# Tuning a minibinder against a TusA family sulfurtransferase

The surface covered by this binder was made of a short loop, the helix that follows it and part of a second helix nearby. It mixed exposed hydrophobic side chains with charged ones, and it belonged to a TusA family sulfurtransferase from Colwelliaceae.

Target sequence: MIYHYDGTKEKCPIPLVQTRLLLKQLTPGDTCMLMLKDAGSIKDIPKLLLKQGYSYSQTPKANGIIEICIQAKHFDKEKKIL

The 68-residue starting binder: MKKEFEFDGKTFVLRKEGKIYYIEVRDKNGEILVQLIFNSMPLEGYKSEKEIREMAIRTYRLLKKLQQ

Computed backbone of the complex, before any changes:
Amino acid sequence: MIYHYDGTKEKCPIPLVQTRLLLKQLTPGDTCMLMLKDAGSIKDIPKLLLKQGYSYSQTPKANGIIEICIQAKHFDKEKKIL
Amino acid sequence: MKKEFEFDGKTFVLRKEGKIYYIEVRDKNGEILVQLIFNSMPLEGYKSEKEIREMAIRTYRLLKKLQQ
């Protein structure tokens, strides 16, 4: 399953919380594609992904937009939010 | 910084301690319903107290979904 989130018109912390919701529903083999523009979100979301151990990539797009592609983990999901 | 308002019988608090920002929502008894901790405050993206309140309310609704 490929989940998409267009956060280009949303401001921090909304994209961060939306990303957490998407990560909660990922199962092995799923991919999550984020489109972000807010500087705070672009800074905070990679920190979340690294802290929780997700593999991801970033691709610059037009107009200051960043695409983040997140791979679902094959291990246990995060059981609570910190 | 601290901003506080009431909505739907709940108390919403947005505060900063050092470089860490908090959005906390408490019920009528003062018990914490949700708390979000984040590092980037979007003041430049929010131009009014109304926009900040709307953001805090939306954050609360999303965090409730995470708890379910």

The binder laid its fourth strand and its helix over the target's P13, I14, V17 and L21, while a loop reached toward the target's K11 and D44. Each design below was compared with the parent sequence, meaning the best one up to that point. All structures and binding effects described here were computed, and none was measured in a laboratory.

## L36K, G45N and L66R

The first design combined L36K, G45N and L66R and was predicted to bind more weakly. In the parent sequence, strand residue L36 rested on the target's P13 and V17, the backbone of loop residue G45 hydrogen-bonded to K11, and helix residue L66 lay against R20 and L21, its backbone bonded to K24. The mutant could not be placed reliably. Charging two hydrophobic contacts was a plausible cause.

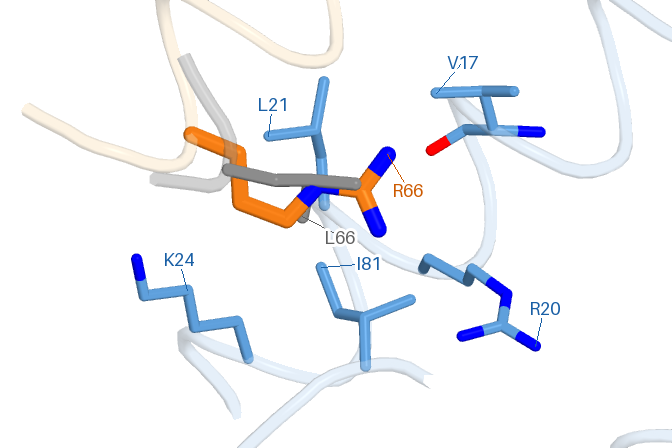
L66R, overlaid on the parent's pose near target R20, L21 and K24, with the old side chain gray, the new one orange and target residues blue. These views use one predicted model apiece and draw its polar contacts as dashes; the text counts only contacts that most of the models share.

## L36R, F38Y and K65R

Weaker binding was predicted for L36R, F38Y and K65R together. The binder's F38, on the same strand as L36, had covered the target's C12 and P13, and K65 on the helix had leaned on L21. No dependable binding mode emerged. Arginine and a tyrosine hydroxyl may have been too polar for the patch around P13.

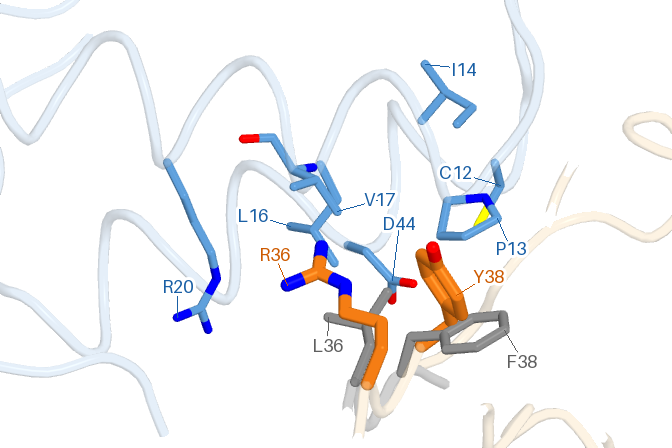
L36R and F38Y, overlaid on the parent's pose beside target C12, P13 and V17.

## I23F, L63F and L66A

I23F, L63F and L66A were expected to hurt binding badly. The binder's I23, on the third strand, had only grazed the target's P13, while L63 on the helix had sat against V17. With the new arrangement uncertain, both crowding by the rings and the loss of L66's bulk were possible explanations.

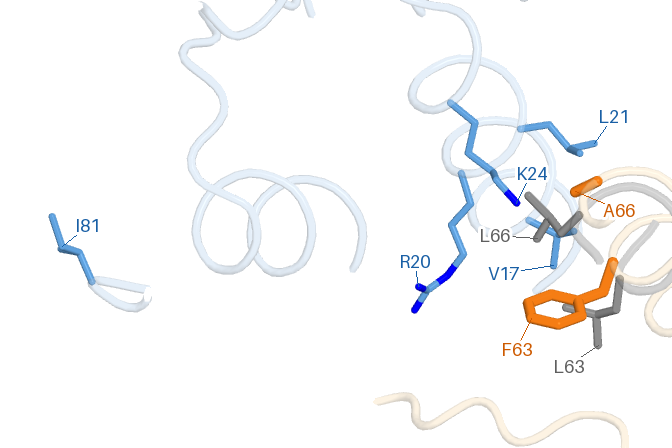
L66A and L63F with target V17, R20, L21 and K24.

## L36F

On its own, L36F was predicted to weaken binding. Leucine had fitted against the target's P13 and V17, whereas the phenylalanine version found no convincing position. Both side chains are hydrophobic, so shape probably mattered here as well as greasiness.

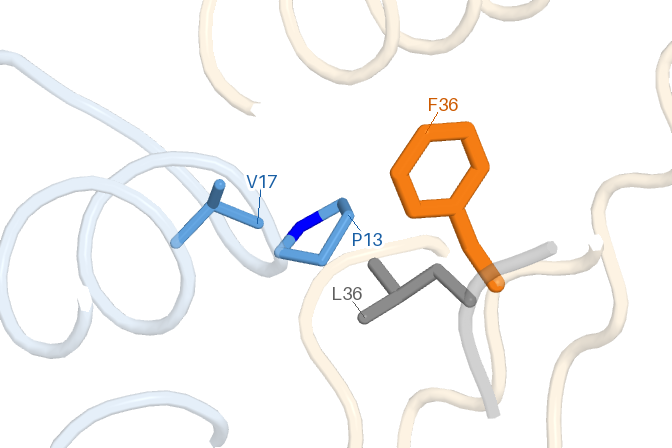
L36F, overlaid on the parent's pose next to target P13 and V17.

## F38Y, L63M and L66G

A design carrying F38Y, L63M and L66G was predicted to bind much more weakly. The mutations altered the binder's contacts with the target's P13, V17 and L21 at once, and the model could not settle on a complex. Glycine removes the side chain and tends to destabilize helices, making it a suspect, though an unproven one.

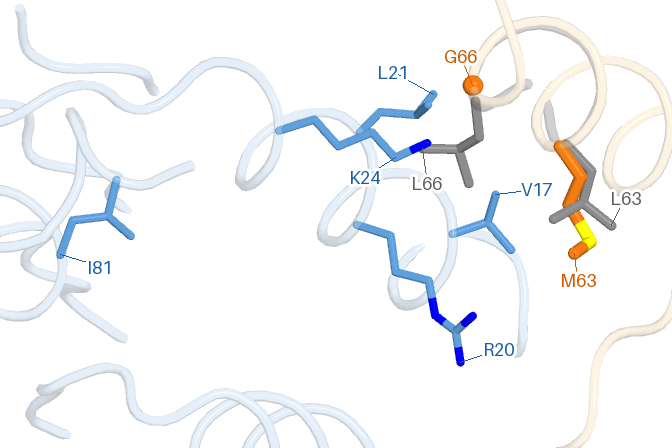
L66G and L63M near target V17, R20, L21 and K24.

## E31N, G45E and K64L

E31N, G45E and K64L were expected to hurt as a set. Neither the binder's loop residue E31 nor its helix residue K64 had made lasting contact with the target, but G45 had bonded to K11. Glutamate might seem a natural partner for that lysine, yet the pose was too uncertain to show a pairing or explain the loss.

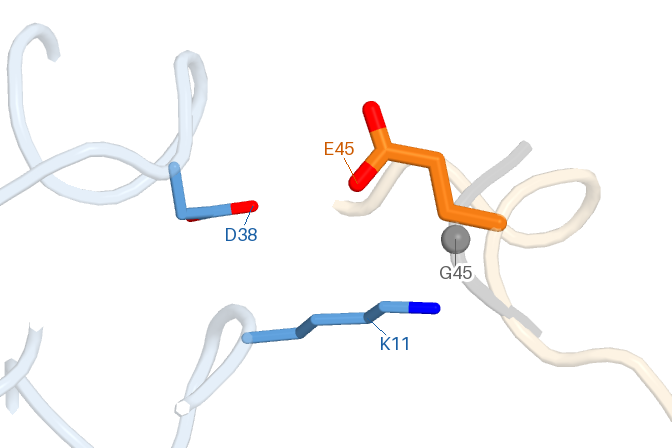
G45E with target K11 and D38.

## I23L, R58G and K65M

With I23L, R58G and K65M, predicted binding weakened. R58 on the binder's helix had formed a salt bridge with the target's E10 and lain along I14. Glycine can do neither, which may explain the decline, although the other mutations could have contributed and no trustworthy pose was available.

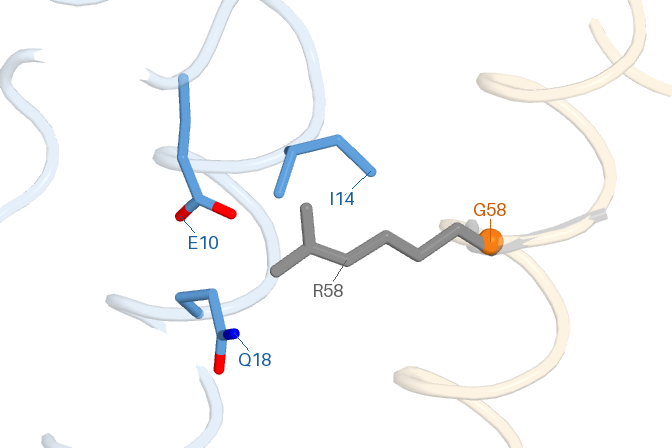
R58G, overlaid on the parent's pose near target E10, I14 and Q18.

## L63T

The single mutation L63T was predicted to bind far more weakly. The binder's leucine had met the target's V17, and without it the complex was poorly defined. Threonine is shorter, more polar and less comfortable in a helix, so it probably could not maintain that hydrophobic contact.

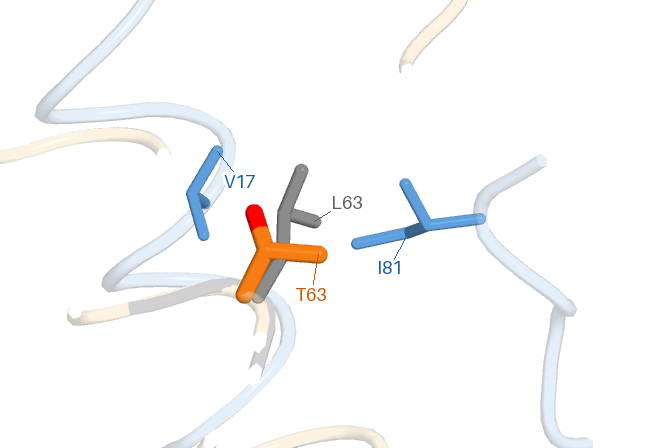
L63T with target V17 and I81.

## S40Y, L63F and L66W

S40Y, L63F and L66W were expected to hurt severely. The binder's loop residue S40 had nestled against the target's G40 and hydrogen-bonded to D44 through both side chain and backbone. The mutant lacked a credible placement, perhaps because the aromatic rings overfilled spaces that had suited serine and leucine.

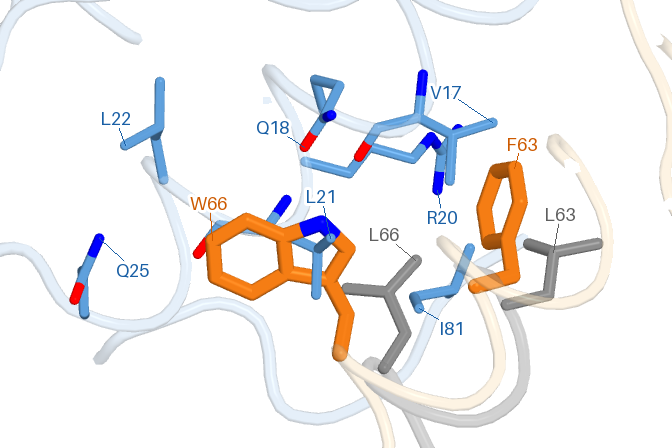
L66W and L63F, overlaid on the parent's pose near target V17, R20 and L21.

## T59V

T59V was predicted to bind much more tightly, and it became the new parent sequence. On the binder's helix, threonine had brushed the target's P13, I14 and V17, and valine still only brushed P13 and I14. Elsewhere, the binder's M55 gained contact with I14, and L66 with K24.

Those small shifts did not fully explain so large a gain. Valine has nearly the shape of threonine, with a methyl in place of the hydroxyl. Removing a polar group from these hydrophobic surroundings may have let the helix seat better.

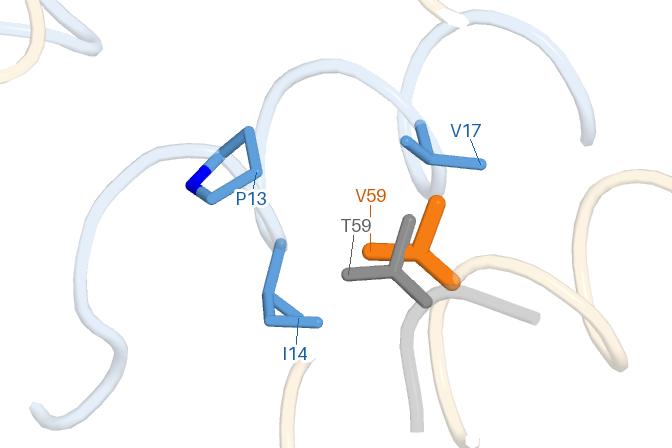
T59V beside target P13, I14 and V17.

## L66Q

Much weaker binding was predicted for L66Q. Glutamine still touched the target's L21 and K24, but it lost the contact with R20 and the backbone hydrogen bond to K24. The binder's Q68 also lost a backbone bond to K24, although V59 gained contact with V17. Leucine apparently held the end of the helix down better, lying against L21 and the nonpolar stems of R20 and K24.

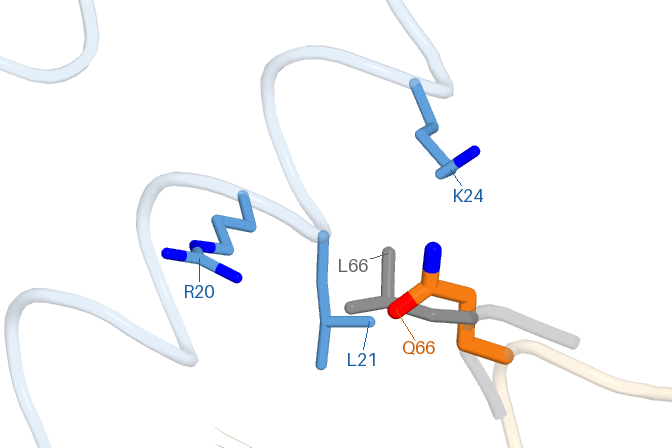
L66Q with target R20, L21 and K24.

## Y21W, G45A and V59T

Together, Y21W, G45A and V59T were expected to hurt greatly. The binder moved to a different pose, in which neither A45 nor T59 kept steady contact with the target. Its position 21, on the third strand, had none before or after. Undoing the valine was the likeliest cause, given its earlier effect alone.

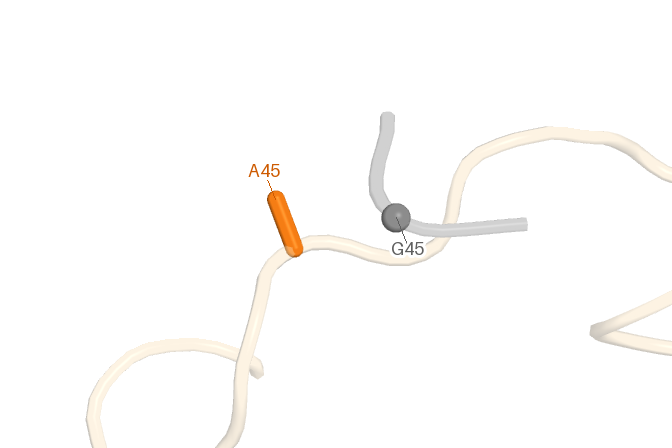
G45A, with the old binder overlaid on the new pose and no target residue near enough to draw.

## N39G

N39G left predicted binding about the same and was not kept. The backbone of this binder loop residue had hydrogen-bonded to the target's D44, whereas glycine made only glancing contact. The bond seemed dispensable, perhaps because the neighboring S40 also engaged D44.

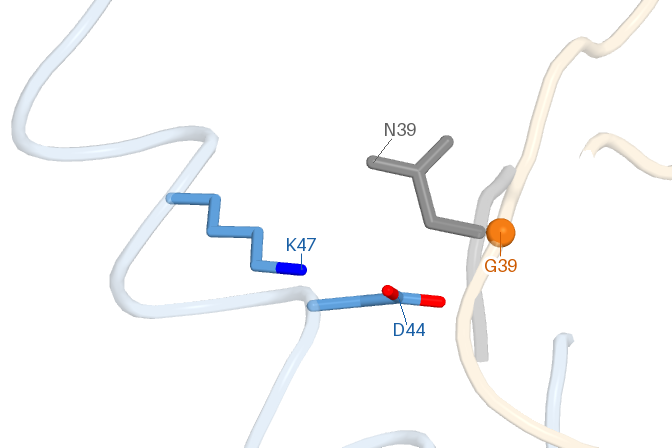
N39G near target D44 and K47.

## G45A

Tested alone, G45A was expected to make little difference, so the parent sequence stayed. Alanine kept the backbone bond to the target's K11 and added a nonpolar contact with it, and the binder's P42 met C12. Meanwhile, the binder's Y46 lost its hydrogen bond to the K11 backbone. The gains and the loss may have cancelled.

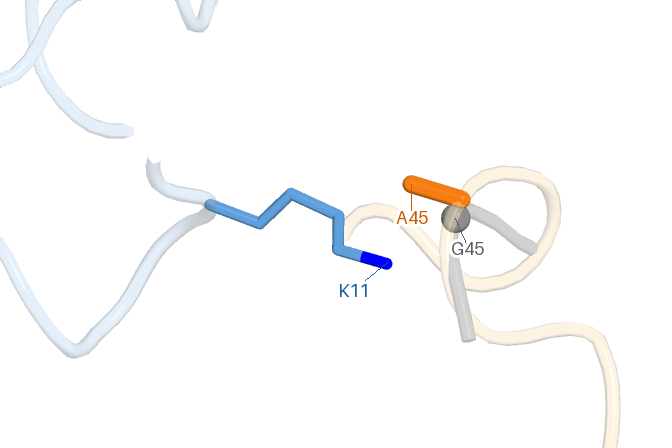
G45A beside target K11.

## I23V, S40Y and L63D

The combination of I23V, S40Y and L63D was predicted to bind much more weakly. Aspartate put a charge where the binder's leucine had met the target's V17, and tyrosine replaced the serine bonded to D44. Either could have been damaging, and the unresolved complex did not separate them.

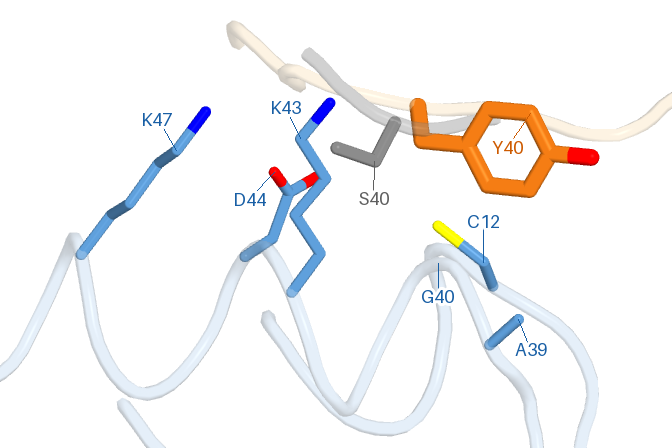
S40Y, overlaid on the parent's pose near target G40, K43 and D44.

## Y21W, S40H and G45A

Y21W, S40H and G45A were predicted to tighten binding, and all were carried into the new parent sequence. The binder's H40 kept the contact with the target's G40 and a hydrogen bond to D44, lost serine's backbone bond, and lay against K43 and D44. A45 traded its backbone bond to K11 for a nonpolar contact. As before, P42 met C12 and Y46 lost its bond to the K11 backbone, while W21 made no steady target contact.

Histidine offers a broad face along with hydrogen bonding, which could suit this polar helix. Since G45A alone had been neutral, S40H was an appealing explanation, but an indirect effect of W21 could not be excluded.

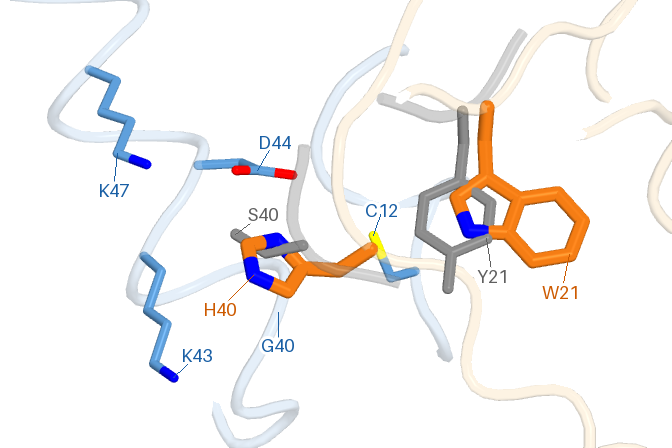
S40H and Y21W, with target G40, K43 and D44.

## I37V, F38L and L63M

I37V, F38L and L63M were expected to hurt. The binder's L38 still met the target's P13, M63 still met V17, and strand position 37 remained out of steady contact. A45 switched back to a backbone bond with K11. With so little altered, the contacts did not explain the decline.

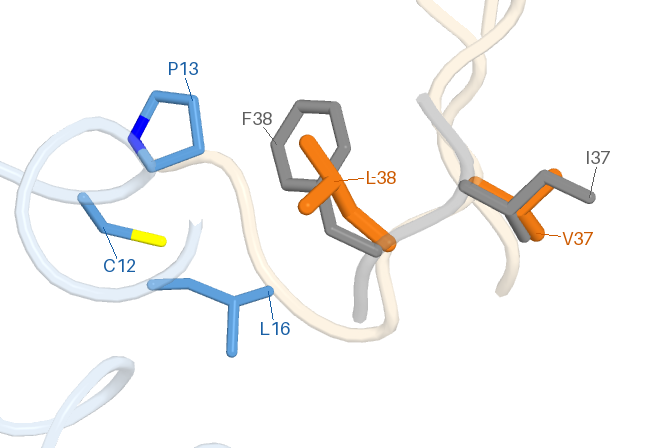
F38L and I37V near target C12, P13 and L16.

## I37M, E51D and L66M

A design with I37M, E51D and L66M was predicted to bind more weakly. The binder's M66 preserved leucine's contacts, and M37 just reached the target's L16. On the binder's helix, E51 had formed a salt bridge with the target's K11, which D51 lost. Aspartate's shorter reach was a reasonable, though untested, explanation.

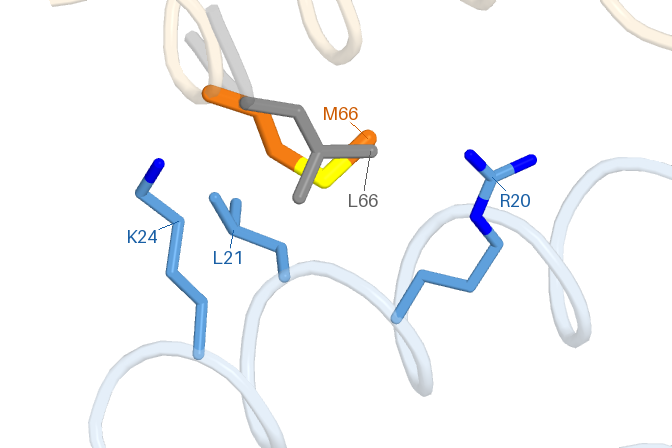
L66M with target R20, L21 and K24.

## What this target wants from a binder

The best design carried Y21W, S40H, G45A and T59V. It had a confidently modelled interface and was predicted to bind much more tightly than the starting binder.

Final sequence: MKKEFEFDGKTFVLRKEGKIWYIEVRDKNGEILVQLIFNHMPLEAYKSEKEIREMAIRVYRLLKKLQQ

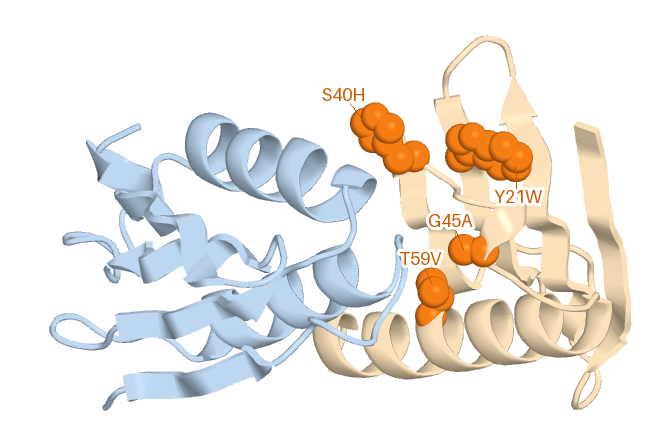
The final complex, with the target pale blue, the binder pale orange and the side chains that differ from the start as orange spheres.

The predictions favored a closely fitted hydrophobic center. The binder's L36, F38, M55, L62, L63 and L66 covered the ridge formed by the target's P13, I14, V17 and L21. Single mutations supported leucine over phenylalanine at binder position 36, over threonine at 63 and over glutamine at 66, and strongly supported valine over threonine at 59.

Around that center, the favored design used long charged side chains, with the binder's R58 reaching the target's E10 and its E51 reaching K11. In the binder's loop, histidine at 40 engaged the target's D44, Y46 lay along K11, and position 45 accepted glycine or alanine. The evidence for R58, E51 and H40 came from combined mutations and was less certain.

The predictions argued against putting polar or charged groups, or larger aromatic rings, in place of the central leucines, and against shortening the side chains that formed the salt bridges.